User: How does this 68-residue minibinder sit on its target, an RlpA-like double-psi beta-barrel domain-containing protein from Ceratobasidium?

Target: MFSKVFAVATALVGAGSMLTGAAALPANITESAIAARAIDPAGTHTGQLTYFEIGLGACGWWNRNDEWVAAISHELYDNYPGYAGGNPNNNPVCGRTASITYGGKTITVGIVDRCEGCALWDVDLSPSAFQQFAPLASGRLYGATWHFN

Starting binder: MRVVRIRWEVVAREGDRILVEAELLLRSPDGDVEVEYEAYLPADVSDDEILAVASEARRELRARGIIR

Predicted starting complex, target first:
């Protein structure tokens, strides 16, 4: 059923070898292109800011509410370049930082978690990080910009 | 069941009051259950009082025997 094959044509590999089996090049480039729909994390993003209780995150770390950390959306997390699925702790996004600007103020947060309820470019912050921008009674901040570092 | 995620949302603003919702995800061997606990607070409430809505929710769930 799952016929998705990611093959790096680099190697025609079997140097000097017959192509029988060992060098099965992908004949279905279209299928591979569809299967490899990673989301490009580059550039400046615009999204909403919220906050949640910090604890054990998708990256496998325990963090606290007083650390400047964040969760990115499930869409971005699950489709982040180089993430193979399976163990969520093994996402290349884990440990990256992001610079977030709102209201003329910029802070840096560490990415530690995955947000199920977030839109693609929204960021769910530790309470302490959110508090750098606004009182918690603000609830949700609109139009923040951010980029990975 | 145990609590595995809590988030807060301000779900309504009514004059000088806000309605704060703590949304808790509970995990059991049979799956996850989401519960919501709401509190009306003064709009000028401190940040600590907003965070405490989650503590209130945990205490209520514990009192009902839903979580440890």
């Amino acid at each position: 059923m799952f016929s998705k094959v990611f093959a790096v044509a680099t190697a025609l590999v079997g140097a000097g070898s017959m192509l029988t089996g060992a060098a099965a090049l992908p004949a279905n480039i279209t299928e591979s292109a569809i299967a490899a729909r990673a989301i490009d994390p580059a550039g400046t993003h615009t999204g909403q800011l919220t906050y949640f209780e910090i604890g054990l995150g998708a990256c496998g770390w325990w963090n606290r509410n007083d650390e400047w950390v964040a969760a990115i959306s499930h869409e971005l997390y699950d489709n982040y370049p180089g993430y193979a699925g399976g163990n969520p702790n093994n996402n290349p996004v884990c440990g990256r930082t992001a610079s977030i600007t709102y209201g003329g103020k910029t802070i840096t947060v560490g990415i530690v978690d995955r947000c199920e309820g977030c839109a693609l470019w929204d960021v769910d912050l530790s309470p302490s990080a959110f508090q750098q921008f606004a009182p918690l009674a603000s609830g949700r901040l609109y139009g923040a910009t951010w980029h990975f570092n | 069941m145990r609590v595995v995620r809590i988030r807060w949302e301000v779900v309504a603003r009514e004059g000088d009051r806000i309605l704060v919702e703590a949304e808790l995800l509970l995990r059991s061997p049979d799956g996850d259950v989401e519960v919501e606990y709401e509190a009306y607070l003064p709009a000028d409430v401190s940040d600590d009082e907003i965070l405490a809505v989650a503590s209130e929710a945990r205490r209520e769930l514990r009192a009902r025997g839903i979580i440890r």

Model: Its first strand runs along target Y51, F52 and E53, while its helix covers target L136 and A137. All structures and binding effects here are computed, not measured.

User: The first candidate changes binder R to G at position 5 and I to V at position 6. What happens?

Model: Predicted affinity decreases sharply. In the first strand, R5 forms a salt bridge with target D113, and I6 pairs backbones with target E53. The candidate has no reliable pose. Glycine removes the charge and may loosen the strand, but neither mutation is tested alone.

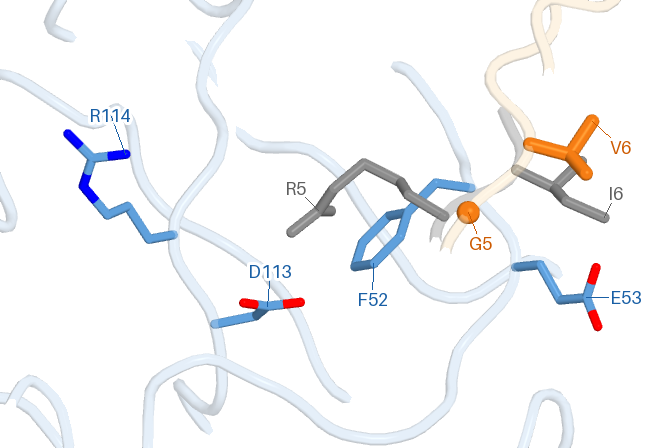
R to G at position 5 and I to V at position 6, overlaid near target E53 and D113, with old side chains gray, new ones orange and target residues blue. Throughout, dashed lines are the polar contacts of just the one model drawn; the text follows the consensus of the predictions, so the two can differ.

User: What about R to E at position 5 with I to V at position 18?

Model: The pair is expected to reduce affinity greatly, and its placement is uncertain. Glutamate would face target D113, suggesting repulsion, while valine shortens a second-strand side chain that touches target A137.

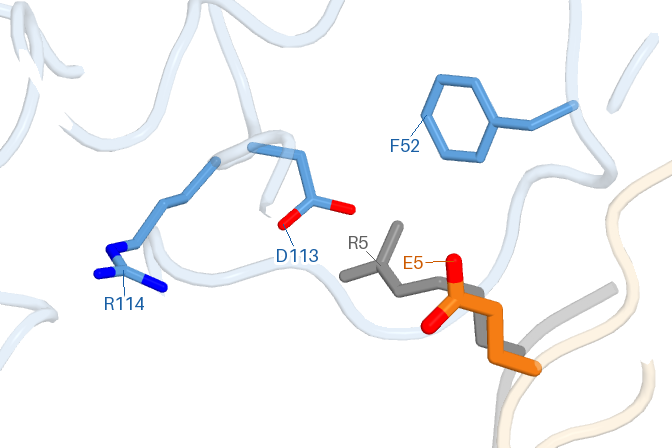
R to E at position 5, overlaid near target F52 and D113.

User: And D to H at position 47 with R to K at position 58?

Model: The predicted effect is strongly negative, with no dependable pose. In the helix, D47 hydrogen-bonds to target Q131 and the L136 backbone, and R58 pairs with target E53. Lysine keeps the charge, making the bulkier histidine the likelier problem.

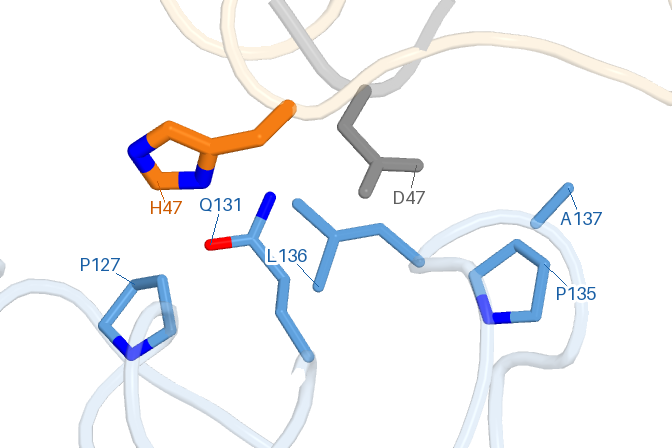
D to H at position 47, overlaid near target Q131 and L136.

User: R to P at position 13 with D to R at position 47?

Model: This candidate is predicted to bind far more weakly and cannot be placed reliably. Binder R13 normally hydrogen-bonds to the backbone of target A137 and S138. Proline may distort the first strand, and arginine may overfill the aspartate's site.

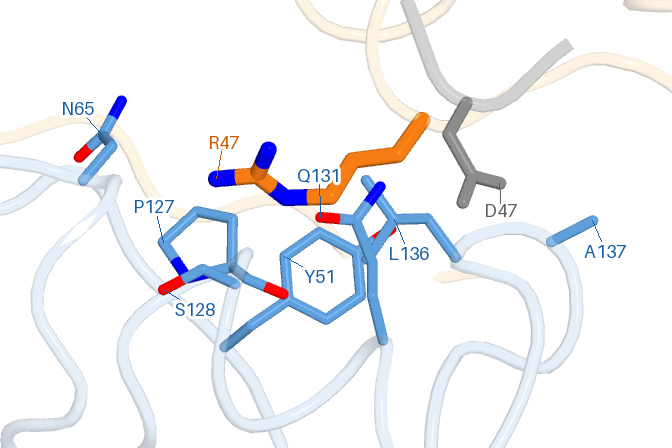
D to R at position 47, overlaid near target Q131 and L136.

User: I to L at position 50 with R to A at position 58?

Model: Predicted affinity falls steeply, so the starting design remains the incumbent. No trustworthy pose emerges. Leucine resembles binder I50, which rests against target L136 and A137, whereas alanine cannot form the salt bridge to target E53, plausibly the greater loss.

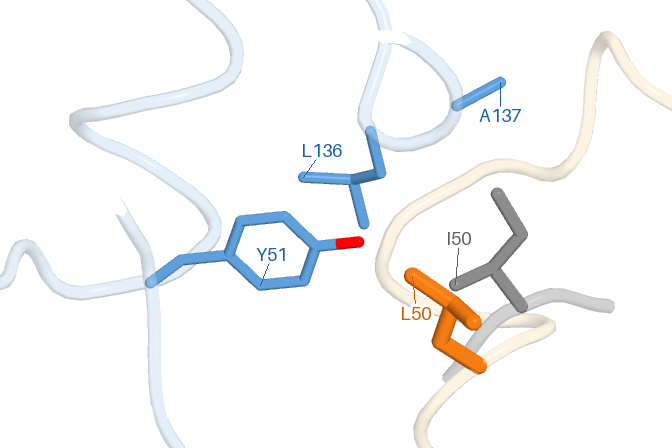
I to L at position 50, overlaid near target L136 and A137.

User: W to F at position 8 with E to I at position 34?

Model: These mutations are expected to enhance affinity, and both carry forward. Binder F8 keeps tryptophan's contacts with target Y51, F52 and E53 and adds a backbone hydrogen bond to Y51, perhaps because a smaller ring lets the strands approach. In the third strand, where E34 has no steady partner, I34 pairs with target T10 and touches L12. Either mutation could be responsible.

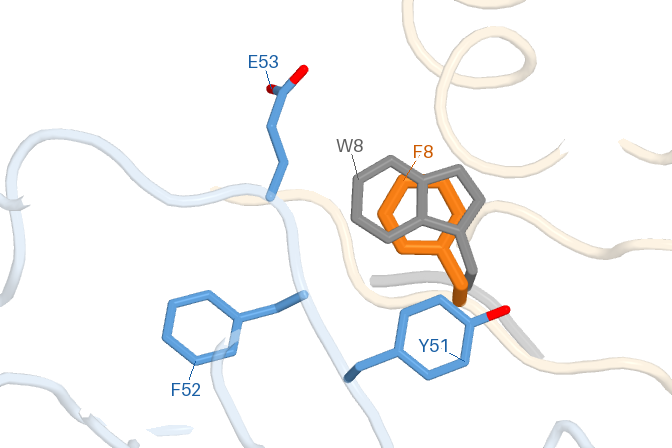
W to F at position 8, overlaid beside target Y51, F52 and E53.

User: R to I at position 5 with E to Q at position 38?

Model: Predicted affinity drops far below the incumbent's, with no credible pose. Isoleucine cannot replace binder R5's salt bridges to target D113 and D124. That probably matters more than changing third-strand E38, whose backbone bond to target V5 glutamine could also make.

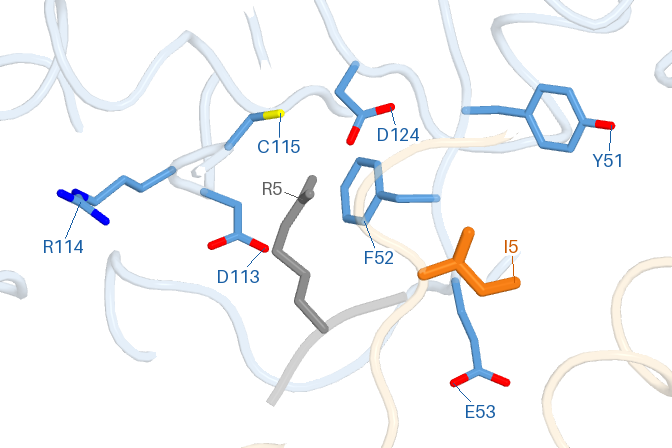
R to I at position 5, overlaid near target D113 and D124.

User: R to H at position 5 with L to K at position 41?

Model: The predicted effect is positive, making this the incumbent. Binder H5 still touches target F52 and replaces the salt bridges with hydrogen bonds to D113 and D124, suggesting that a full charge is unnecessary. Third-strand K41 loses leucine's contact with target F2. Their separate contributions are unknown.

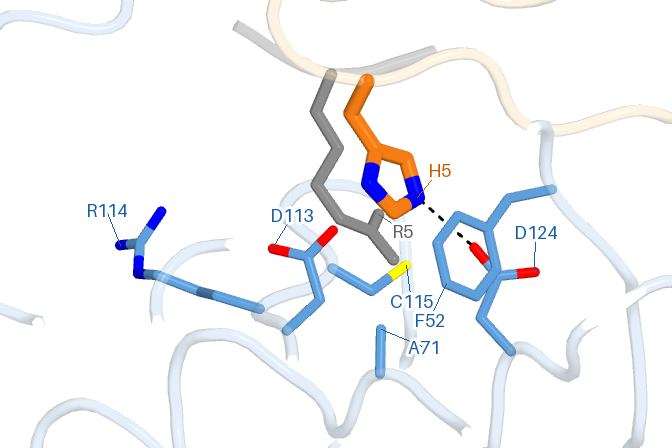
R to H at position 5, beside target F52, D113 and D124.

User: F to M at position 8 with D to F at position 32?

Model: Much weaker binding is predicted. Binder M8 holds target Y51 but loses F52 and E53, suggesting that this surface suits a broad ring. Third-strand F32 trades aspartate's glancing contact with target T10 for packing against L12.

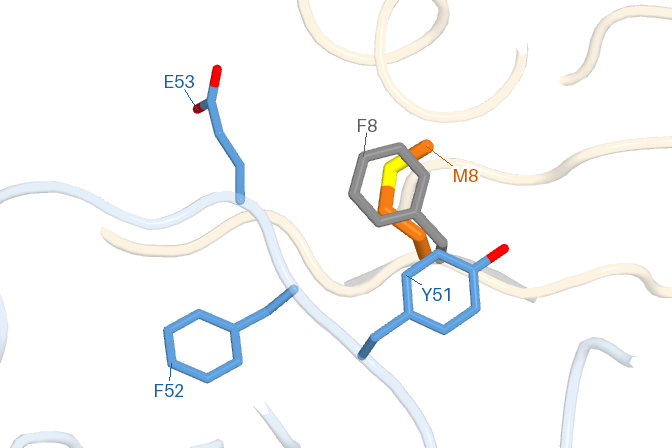
F to M at position 8, beside target Y51, F52 and E53.

User: R to E at position 13 with A to V at position 54?

Model: Together they are expected to reduce affinity substantially. Binder E13 loses the hydrogen bonds to target A137 and S138, and its charge may suit backbone carbonyls poorly. On the helix, V54 presses against target E53, which alanine only grazes, so crowding is also possible.

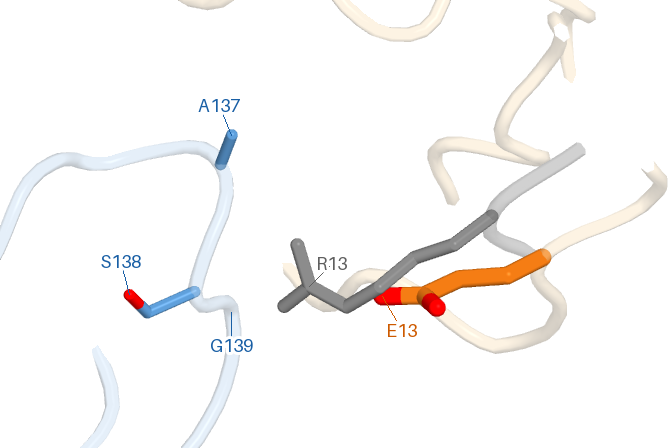
R to E at position 13, near target A137 and S138.

User: I to L at position 50 with R to K at position 58?

Model: Predicted affinity is essentially unchanged, and the incumbent stays. Binder L50 keeps the contacts with target Y51, L136 and A137, and K58 keeps the salt bridge to target E53. This supports suspecting their partner mutations in the earlier candidates.

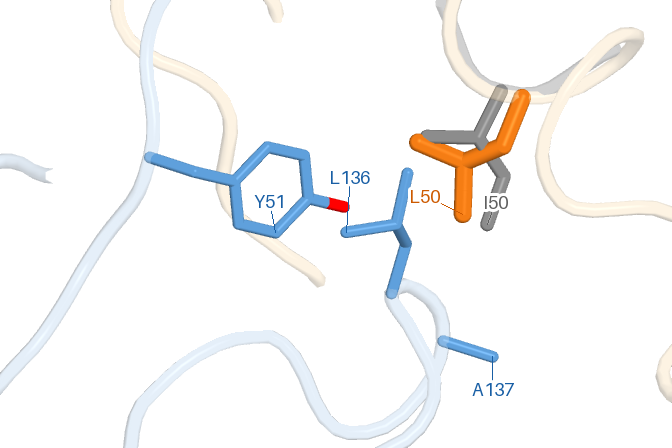
I to L at position 50, beside target Y51, L136 and A137.

User: I to T at position 6, again with I to L at position 50?

Model: The predicted effect is neutral, so neither is kept. Binder T6 loses packing against target E53 but retains the backbone bond, apparently the more important interaction. Binder L50 again matches isoleucine's contacts.

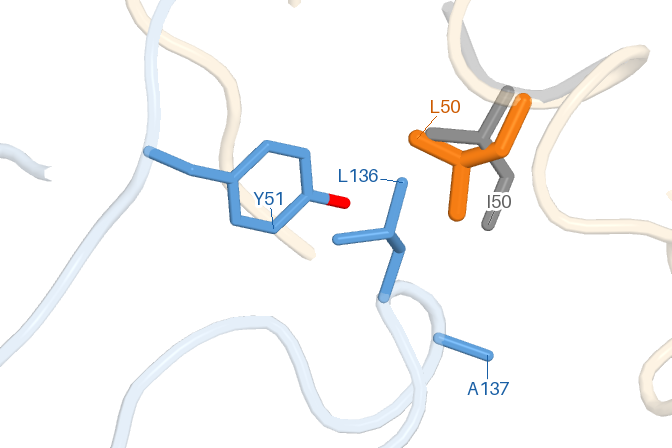
I to L at position 50, with target Y51, L136 and A137.

User: I to L at position 6 with R to Q at position 7?

Model: Expected affinity stays level, and the incumbent holds. Binder L6 preserves the interactions with target E53. Binder Q7 gives up target C115 and G117 but hydrogen-bonds to T50 and removes a positive charge near target R140, which may compensate.

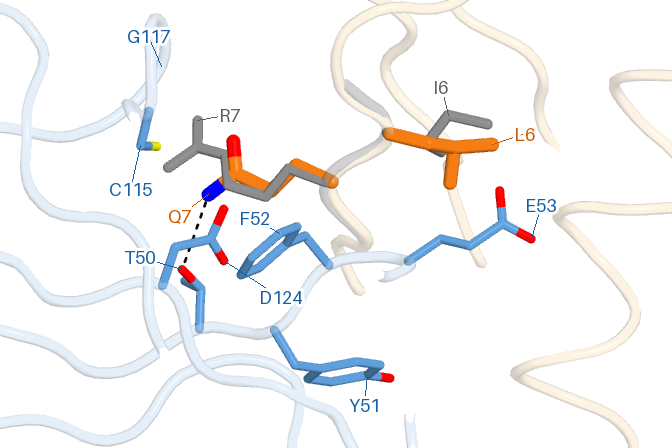
I to L at position 6 and R to Q at position 7, near target T50, E53 and G117.

User: E to D at position 9 with E to Y at position 36?

Model: This candidate is predicted to bind more tightly and becomes the incumbent. First-strand D9 keeps the salt bridge to target R140 and adds packing against it. Third-strand Y36 switches backbone partner from target F6 to T20 and lies against T20 and G21. Either a snugger charge pair or the ring's added surface could help.

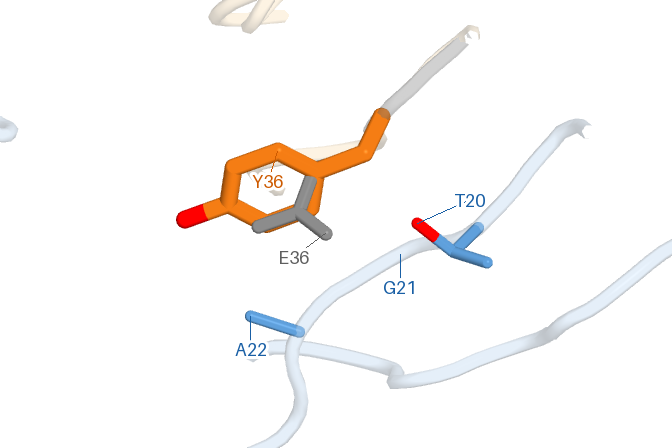
E to Y at position 36, overlaid beside target T20 and G21.

User: R to Y at position 7 with E to R at position 60?

Model: Predicted affinity decreases markedly. Binder Y7 keeps target D124 and gains F52 but loses T50, C115, G117 and C118. Glutamine sheds some of these harmlessly, so the rigid ring may fit badly. Helix residue R60 loses a faint contact with target L19, and its charge reversal could also contribute.

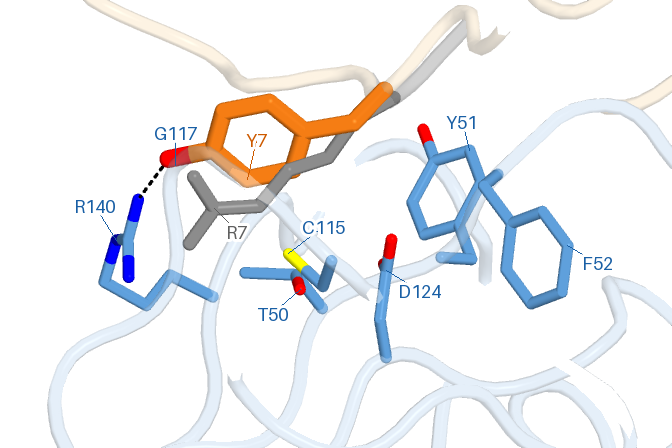
R to Y at position 7, near target T50, F52 and D124.

User: R to F at position 13 with V to W at position 33?

Model: Little change in affinity is predicted, and neither carries forward. Binder F13 merely brushes target A137 and S138, so arginine's hydrogen bonds may be dispensable. Alternatively, third-strand W33 compensates by meeting target A23, where valine only skims A22.

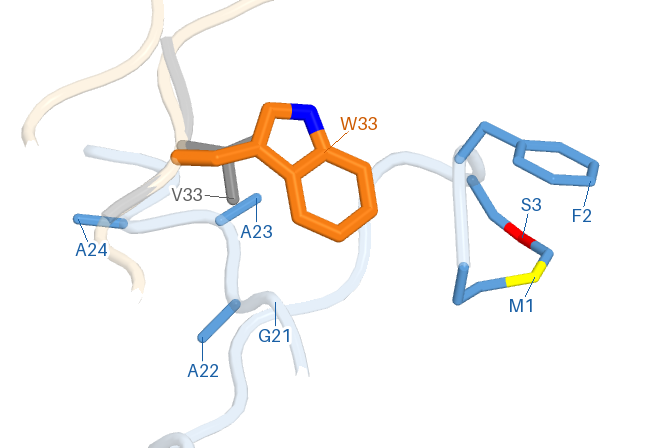
V to W at position 33, near target A22 and A23.

User: E to D at position 38 with D to S at position 47?

Model: Predicted binding is about equal, leaving the incumbent in place. Binder S47 loses the bond to target L136's backbone but keeps the one to Q131, so a small polar residue seems sufficient. Binder D38 shifts backbone partner from target M18 to K4.

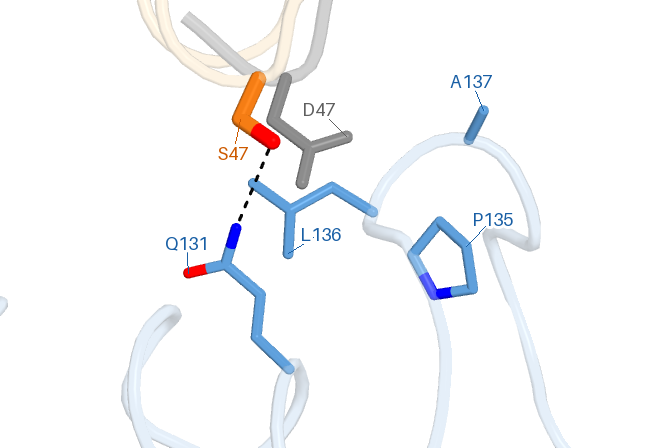
D to S at position 47, beside target Q131 and L136.

User: Which design is best overall?

Model: The incumbent carrying H5, F8, D9, I34, Y36 and K41 is predicted to bind far more tightly than the start, with a confidently modelled interface.

Final binder: MRVVHIRFDVVAREGDRILVEAELLLRSPDGDVIVYYEAYKPADVSDDEILAVASEARRELRARGIIR

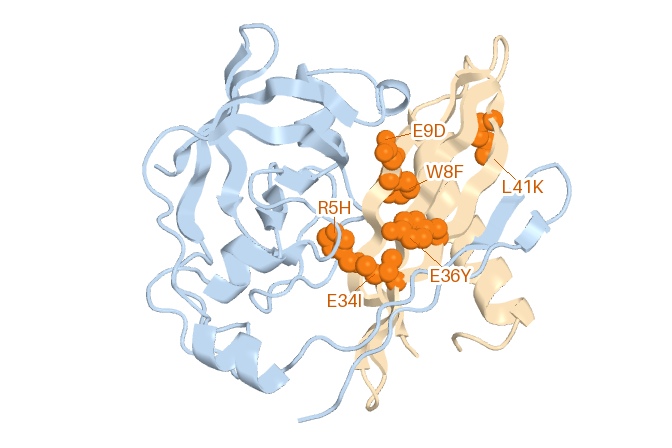
The final complex, with the target pale blue, the binder pale orange and mutated side chains as orange spheres.

User: What does this target want from a binder?

Model: The predictions favor a first strand that pairs backbones with target Y51 and E53. It carries histidine or arginine at position 5 for target D113 and D124, an aromatic ring at 8 for target Y51 and F52, and an acid at 9 for target R140.

On the helix, they favor a small polar residue at 47 for target Q131, aliphatic residues at 50 and 51 against target L136, and a positive charge at 58 for target E53. The third strand pairs with the target's N-terminal segment, but its partners shift between candidates, making those contacts less certain.

Because mutations come in pairs, what to avoid is inferred: glycine, glutamate or isoleucine at binder position 5, tyrosine at 7, methionine at 8, proline or glutamate at 13, histidine or arginine at 47, and alanine at 58.